The target is an MmpS family transport accessory protein from Streptomyces.

Target sequence: MRYEVTGTAESVSIAYSTWQDGDQSTSQVTARSLPWTKEVTAKGFMKGATLGVTLGESGGEVACSVIVDDQPPRRATASGAFATATCSGS

Starting nanobody, numbered sequentially along the chain: QVQLVETGGGLVQAGGSLRLSCATSGFTSNAYIGGWYRQAPGKERELVASINFNGETYYADSVKGRFTISRDNAKNTISLEMNSLKPDDTAVYYCNIRIFPYFDEDNWGQGTQVTVSS

The two are predicted to dock like this:
Amino acid sequence: MRYEVTGTAESVSIAYSTWQDGDQSTSQVTARSLPWTKEVTAKGFMKGATLGVTLGESGGEVACSVIVDDQPPRRATASGAFATATCSGS
Amino acid sequence: QVQLVETGGGLVQAGGSLRLSCATSGFTSNAYIGGWYRQAPGKERELVASINFNGETYYADSVKGRFTISRDNAKNTISLEMNSLKPDDTAVYYCNIRIFPYFDEDNWGQGTQVTVSS
């Protein structure tokens, strides 16, 4: 599965679901440039895959996407300072 | 279940300082957006300061330079340092968090009264 964040923002704060030893975990990162992508291994687990994005003080526009196998992407958008977007693969 | 407990409110003279603290419990993720809101009588609740999970902060124009929000993940607290207090800062102050993956779901404390006398 793949997480994607695109848009015009200078930097964004990203939280996303990962899996370790069959357990779901949360990872977080600051992306200093867009686009940002992350591939995550989630064998057979489609529920609860989530990508959350928060814009910084500079604002801008952001779109998140969760792509699970060959399924259509799940997308959301946000704009403006400290706005949030949340995408779920379920 | 998520619990937020505010402390540190009280009565203070104009020009004084207070430090509010919000003890958080009932969740294990550090991926949350924290905030302090305030509500004066007859007014709507307004955002005062927020801090996201990477440490970036936001302040309402009315408090910039006077208030500082911080978080301490080791102590599970969100704090608001308030300096150069004015009578217009008088309100009930509420702690708020939104926890990944539910960034659209507010969790509120019960509030703490701050009263600034001239």

All structures here are computer models, and every effect on binding is predicted from them rather than measured.

## Round 1: F53L+P101A

Predicted binding with F53L+P101A worsens sharply. In the starting binder, Phe53 of CDR2 lies against target strand residues Ser13, Ile14, Ala15 and Gln28, while Pro101 of CDR3 meets target Thr50. The edits remove an aromatic ring and a backbone restraint, but the variant cannot be placed reliably, and either could be responsible.

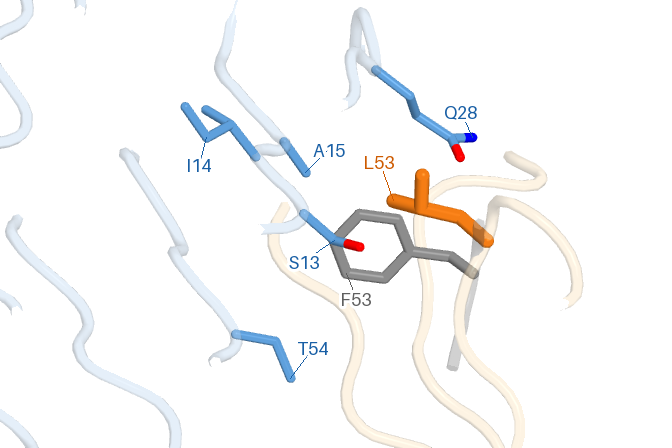
F53L beside target Ser13, Ile14, Ala15 and Gln28, with the old side chain gray, the new one orange and target residues blue. These views use one predicted model apiece and draw its polar contacts as dashes; the discussion ignores those that don't recur across predictions.

## Round 2: Y58L

Introduced into the binder, Y58L improves predicted affinity. Tyr58 in CDR2 rests against target Phe82, whereas leucine also reaches the neighboring loop residue Ala81. Binder Ser50 and Asn52 now meet Phe82 too, and Asn52 gains target Thr54. The smaller, still hydrophobic side chain may let CDR2 settle closer. This variant becomes the parent sequence.

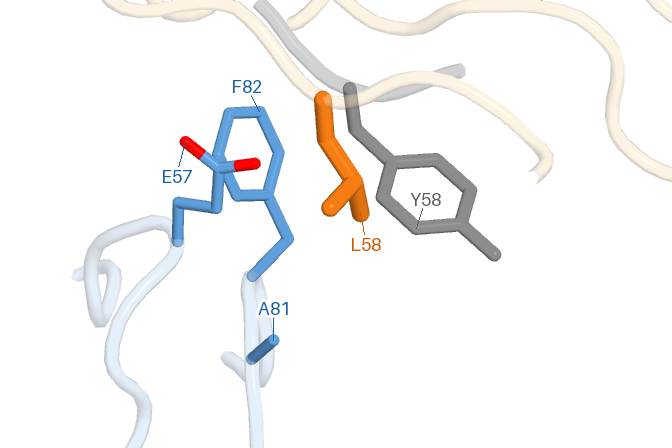
Y58L with target Glu57, Ala81 and Phe82.

## Round 3: T57I

Versus the parent sequence, T57I is predicted to bind worse. This CDR2 position only grazes target Glu57 and Phe82, whether it holds threonine or isoleucine. A hydroxyl gives way to hydrocarbon, but the contacts do not explain the loss.

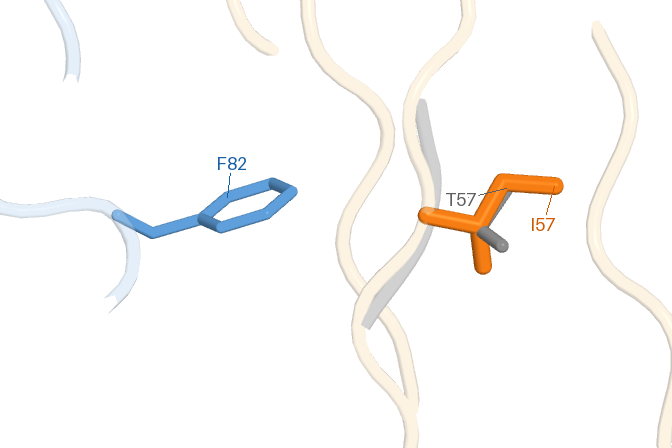
T57I near target Phe82.

## Round 4: R98M+F103V

The R98M+F103V variant shows a large loss of predicted affinity. In the parent's CDR3, Arg98 brushes target Phe82 and Thr84, and Phe103 covers target Gly52 and Thr84. Glycine leaves room for a ring to lie against a strand, and valine may be too short to substitute. The variant has no dependable pose, however, and the lost charge could also matter.

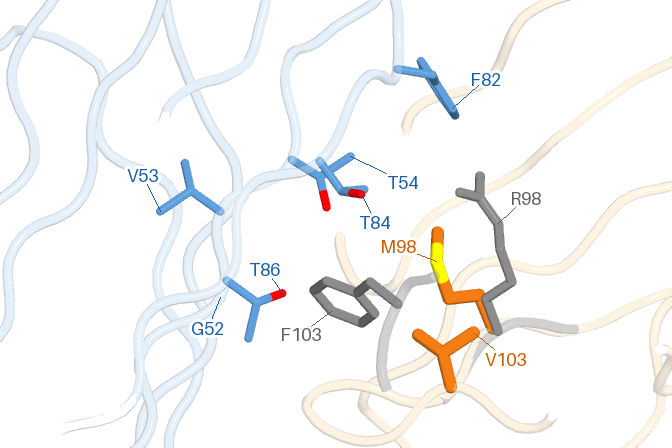
R98M+F103V laid onto the parent's pose, with target Gly52, Thr54, Phe82 and Thr84.

## Round 5: F53Y+N54T

For F53Y+N54T, the computed consequence is better binding. Binder Tyr53 keeps the phenylalanine's contacts and adds target Thr54. Its new hydroxyl allows hydrogen bonds to that threonine and to the backbone of target Ser13, while its own backbone bonds to target Gln28.

Binder Thr54 retains the asparagine's hydrogen bond to target Ser13 but gives up the one to Thr30, and binder Asn52 loses contact with target Thr54. A ring with a polar tip plausibly suits this hydroxyl-rich surface, although neither edit is tested alone. Both enter the parent sequence.

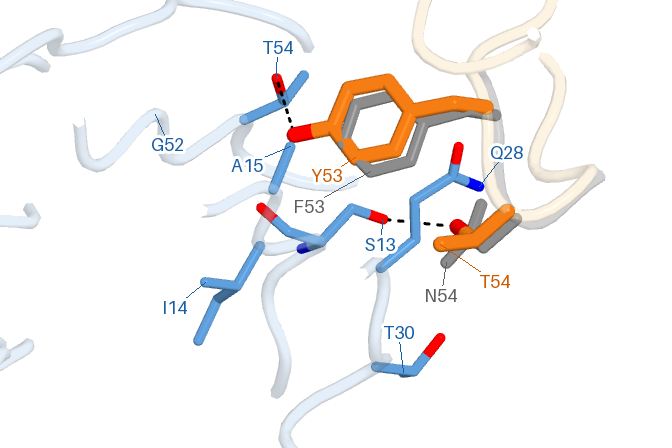
F53Y+N54T among target Ser13, Ala15, Gln28, Thr30 and Thr54.

## Round 6: I33V+S50G

Modelled engagement of the target wanes with I33V+S50G. In CDR1, Val33 keeps isoleucine's contact with target Thr54 and adds Phe82, but CDR2 position 50, stripped of its side chain, nearly loses Phe82. Binder Arg98 gains hydrogen bonds to target Thr84 and the Phe82 backbone, so new contacts alone do not guarantee a better design.

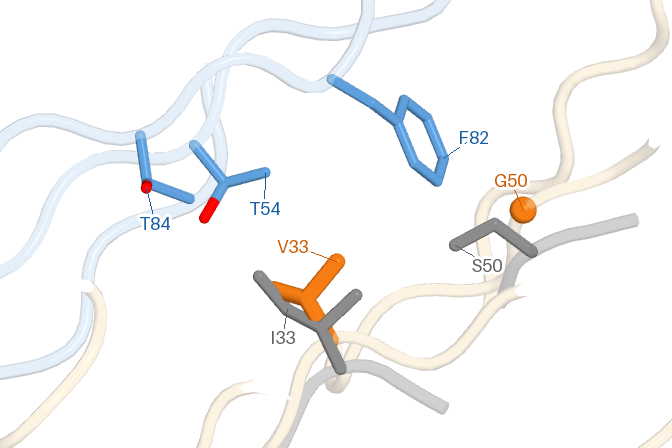
I33V+S50G with target Thr54, Phe82 and Thr84.

## Round 7: N52F+L58R

Binding with N52F+L58R is expected to worsen greatly. The parent's Asn52 hydrogen-bonds to target Ser13 and touches Phe82, while its Leu58 now sits against target Glu57, Ala81 and Phe82. Arginine might seem a natural partner for that glutamate, yet no convincing complex emerges. Crowding at binder position 52 or loss of leucine's hydrophobic fit could be the cause.

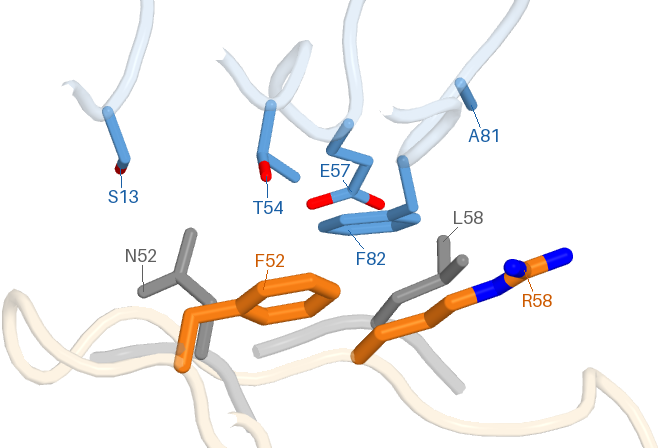
N52F+L58R with target Ser13, Glu57, Ala81 and Phe82.

## Round 8: N52A+E56D

Together, N52A+E56D give an improved predicted affinity. Both shorten CDR2 side chains. Ala52 gives up the hydrogen bond to target Ser13 but stays against Phe82. Asp56 trades glutamate's contact with Phe82 for glancing approaches to target Ser13, Gly56, Glu57 and Phe82. Binder Ile33 now reaches Phe82 as well, suggesting that less bulk allows a snugger fit around that ring. The pair is carried forward in the parent sequence, its separate effects unknown.

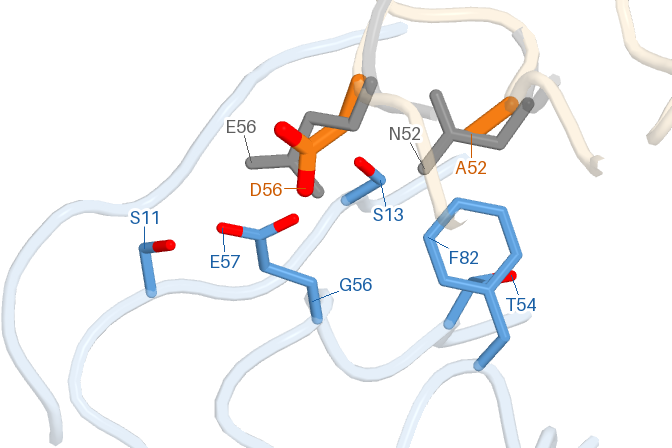
N52A+E56D with target Ser13, Gly56, Glu57 and Phe82.

## Round 9: P101L

Compared with the parent sequence, P101L is predicted to bind far worse. Binder Pro101 rests on target Thr50, and the leucine variant finds no trustworthy placement. Because this edit stands alone, it shows that hydrophobicity is not enough here. Proline's compact, rigid ring may shape CDR3 so that binder Phe100 and Phe103 face the target.

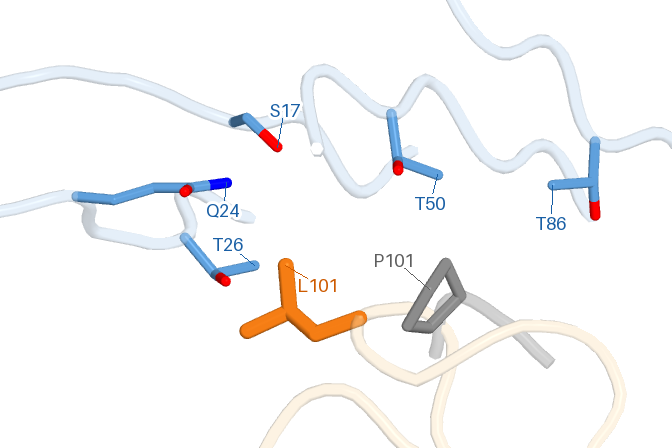
P101L near target Ser17, Thr26, Thr50 and Thr86.

## Round 10: S50T+R98Q

The S50T+R98Q variant suffers a large predicted loss of affinity. Binder Thr50 still meets target Phe82, but Gln98 lacks even arginine's light contacts. Elsewhere, binder Tyr53 loses its backbone hydrogen bond to target Gln28, and binder Leu58 leaves target Ala81, which suggests a shift across the interface.

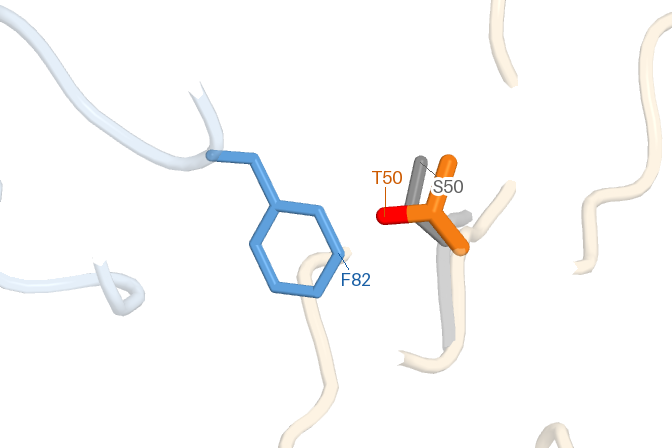
S50T beside target Phe82.

## Round 11: I33N+T57Y

With I33N+T57Y, the computed result is much weaker binding. The parent's Ile33 bridges target Thr54 and Phe82, while its Thr57 is peripheral. A polar amide may suit that bridging role poorly, but the variant's pose is uncertain, and replacing Thr57 has already proved costly on its own.

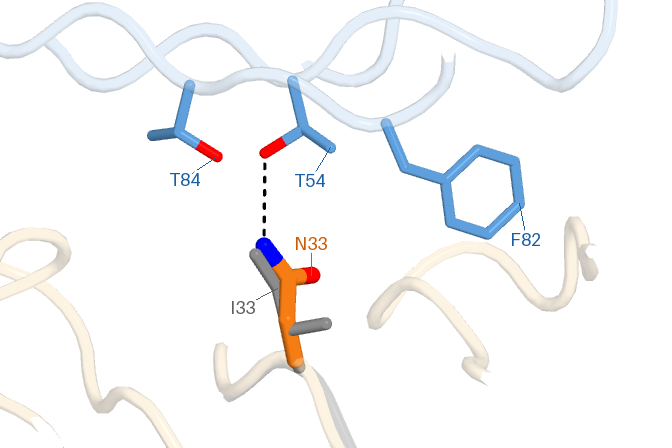
I33N with target Thr54, Phe82 and Thr84.

## Round 12: S50N+R98S

Predicted engagement falls steeply with S50N+R98S. Binder Asn50 preserves the contact with target Phe82, while Ser98 makes no lasting contact. Every variant that replaces Arg98 fares badly, hinting at a role beyond its faint contacts, though each also carries another edit.

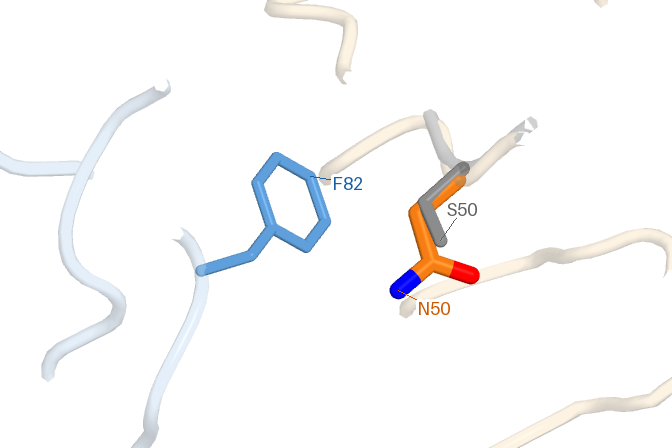
S50N beside target Phe82.

## Round 13: N30F+I33V

Modelled binding with N30F+I33V is far poorer. In CDR1, Phe30 only skims target Gln28, as asparagine does, so the ring adds no evident packing. The shorter Val33 loses target Phe82 and scarcely reaches Thr54, and binder Leu58 loses target Glu57. Valine does reach Phe82 in round 6, so its fit seems to depend on its neighbors.

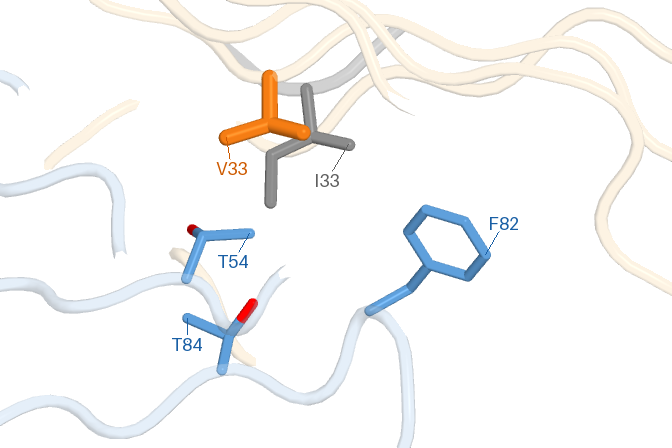
I33V with target Thr54, Phe82 and Thr84.

## Round 14: I33T+S50G

Placed in the binder, I33T+S50G severely compromises predicted affinity. Thr33 keeps target Phe82 but loses Thr54, and binder Gly50 and Ala52 draw away from Phe82. Binder Phe100 also loses target Gly52, and binder Tyr53 its backbone bond to Gln28. New hydrogen bonds from Tyr53 to the backbone of target Gly52 and Thr54, and a contact between binder Leu47 and Phe82, apparently fail to compensate.

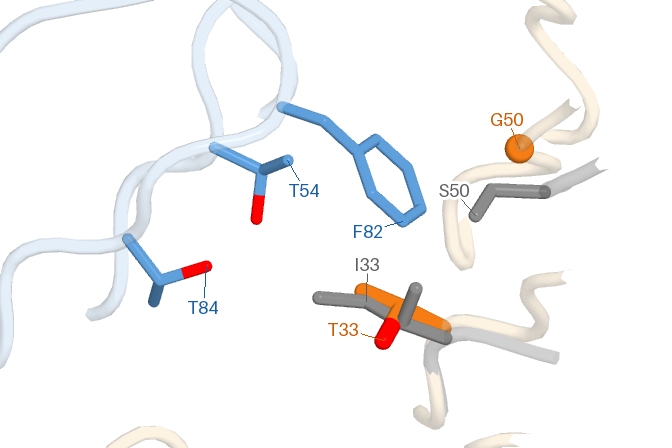
I33T+S50G with target Thr54, Phe82 and Thr84.

## Round 15: L58A+F100L

Against the parent sequence, L58A+F100L is expected to bind much worse. Phe100 of CDR3 spreads across target Ala15, Tyr16, Thr26, Thr50 and Gly52, while binder Leu58 covers the patch around target Ala81. The variant yields no reliable complex, perhaps because both sites lose hydrophobic surface at once.

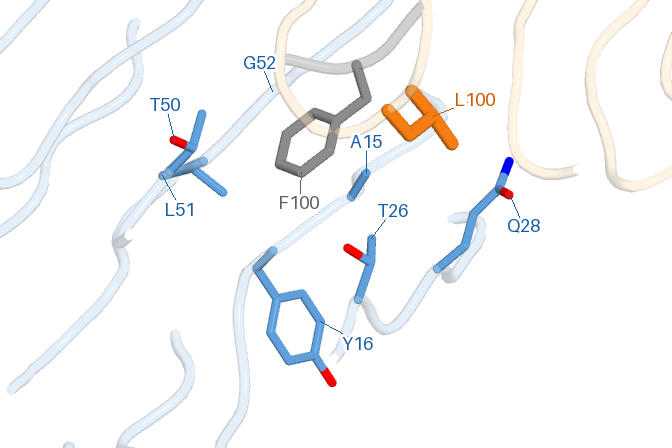
F100L among target Ala15, Tyr16, Thr26, Thr50 and Gly52.

## Round 16: A31G+L58M

The A31G+L58M variant shows a steep drop in computed affinity. Binder Met58 keeps leucine's partners, and Gly31 in CDR1 loses only a faint touch on target Thr26. Yet binder Ile33 parts from target Thr54 and Phe82, and binder Tyr53 loses its backbone bond to Gln28. Glycine may loosen CDR1, though an effect of methionine cannot be excluded.

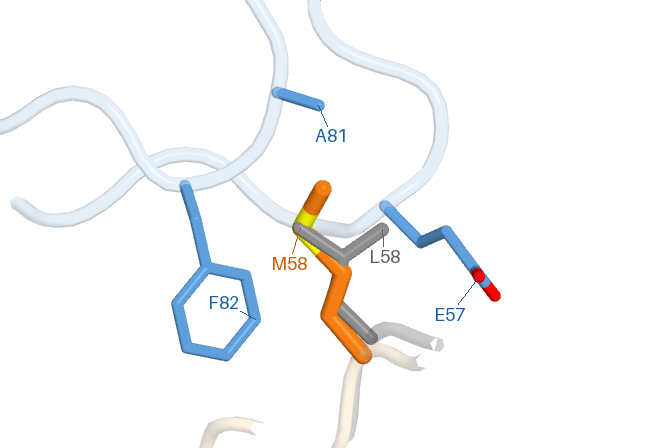
L58M with target Glu57, Ala81 and Phe82.

## Round 17: Y53E+T54A

For Y53E+T54A, the predicted consequence is far weaker binding. Glutamate puts a charge where the binder's tyrosine lies across uncharged target residues, including Ile14 and Ala15. Alanine removes the hydroxyl that bonds to target Ser13. Either change could hurt, and the new contacts cannot be assigned with confidence.

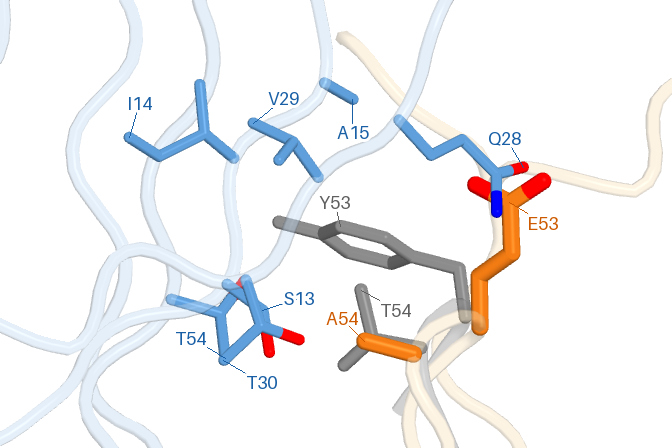
Y53E+T54A laid onto the parent's pose, with target Ser13, Ile14, Ala15, Gln28 and Thr54.

## Round 18: Y53F+T54F

Modelled engagement declines drastically with Y53F+T54F. Both binder positions lose the hydroxyls that bond to target Ser13, and no credible pose results. The starting binder accommodates Phe53, so suspicion falls on the bulky Phe54, although this pair does not isolate it.

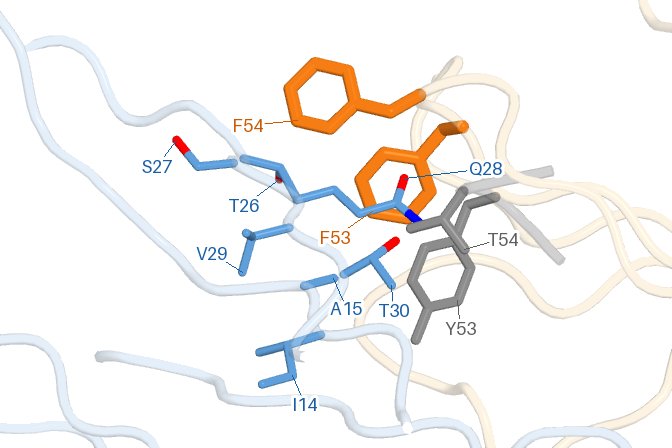
Y53F+T54F near target Ile14, Ala15, Gln28 and Thr30.

## The design and its target

The best design comes from round 8. It carries N52A+F53Y+N54T+E56D+Y58L, has a confidently modelled interface, and is predicted to bind far better than the starting nanobody.

Final sequence: QVQLVETGGGLVQAGGSLRLSCATSGFTSNAYIGGWYRQAPGKERELVASIAYTGDTLYADSVKGRFTISRDNAKNTISLEMNSLKPDDTAVYYCNIRIFPYFDEDNWGQGTQVTVSS

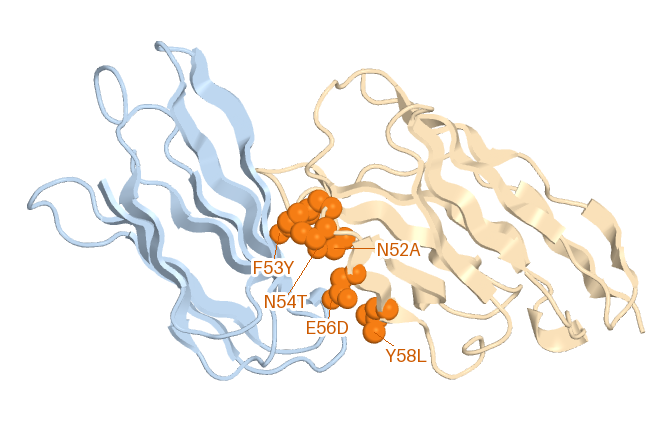
The whole final complex, with the target pale blue, the binder pale orange and side chains that differ from the start as orange spheres.

The predictions favor a binder that surrounds target Phe82 with aliphatic and small side chains: isoleucine at 33, leucine at 58, serine at 50 and alanine at 52, the last accompanied by aspartate at 56. Near target Ser13, they favor packing combined with hydrogen bonding, supplied by binder Tyr53 and Thr54. Across the target strands around Thr50 and Gly52, they favor keeping the CDR3 rings of Phe100, Pro101 and Phe103.

They disfavor leucine at binder position 101 and isoleucine at 57. Less directly, since the evidence comes from paired edits, they argue against shrinking Ile33 or the CDR3 aromatics, adding bulk at 52 or 54, placing charge at 53 or 58, and replacing Ser50 or Arg98.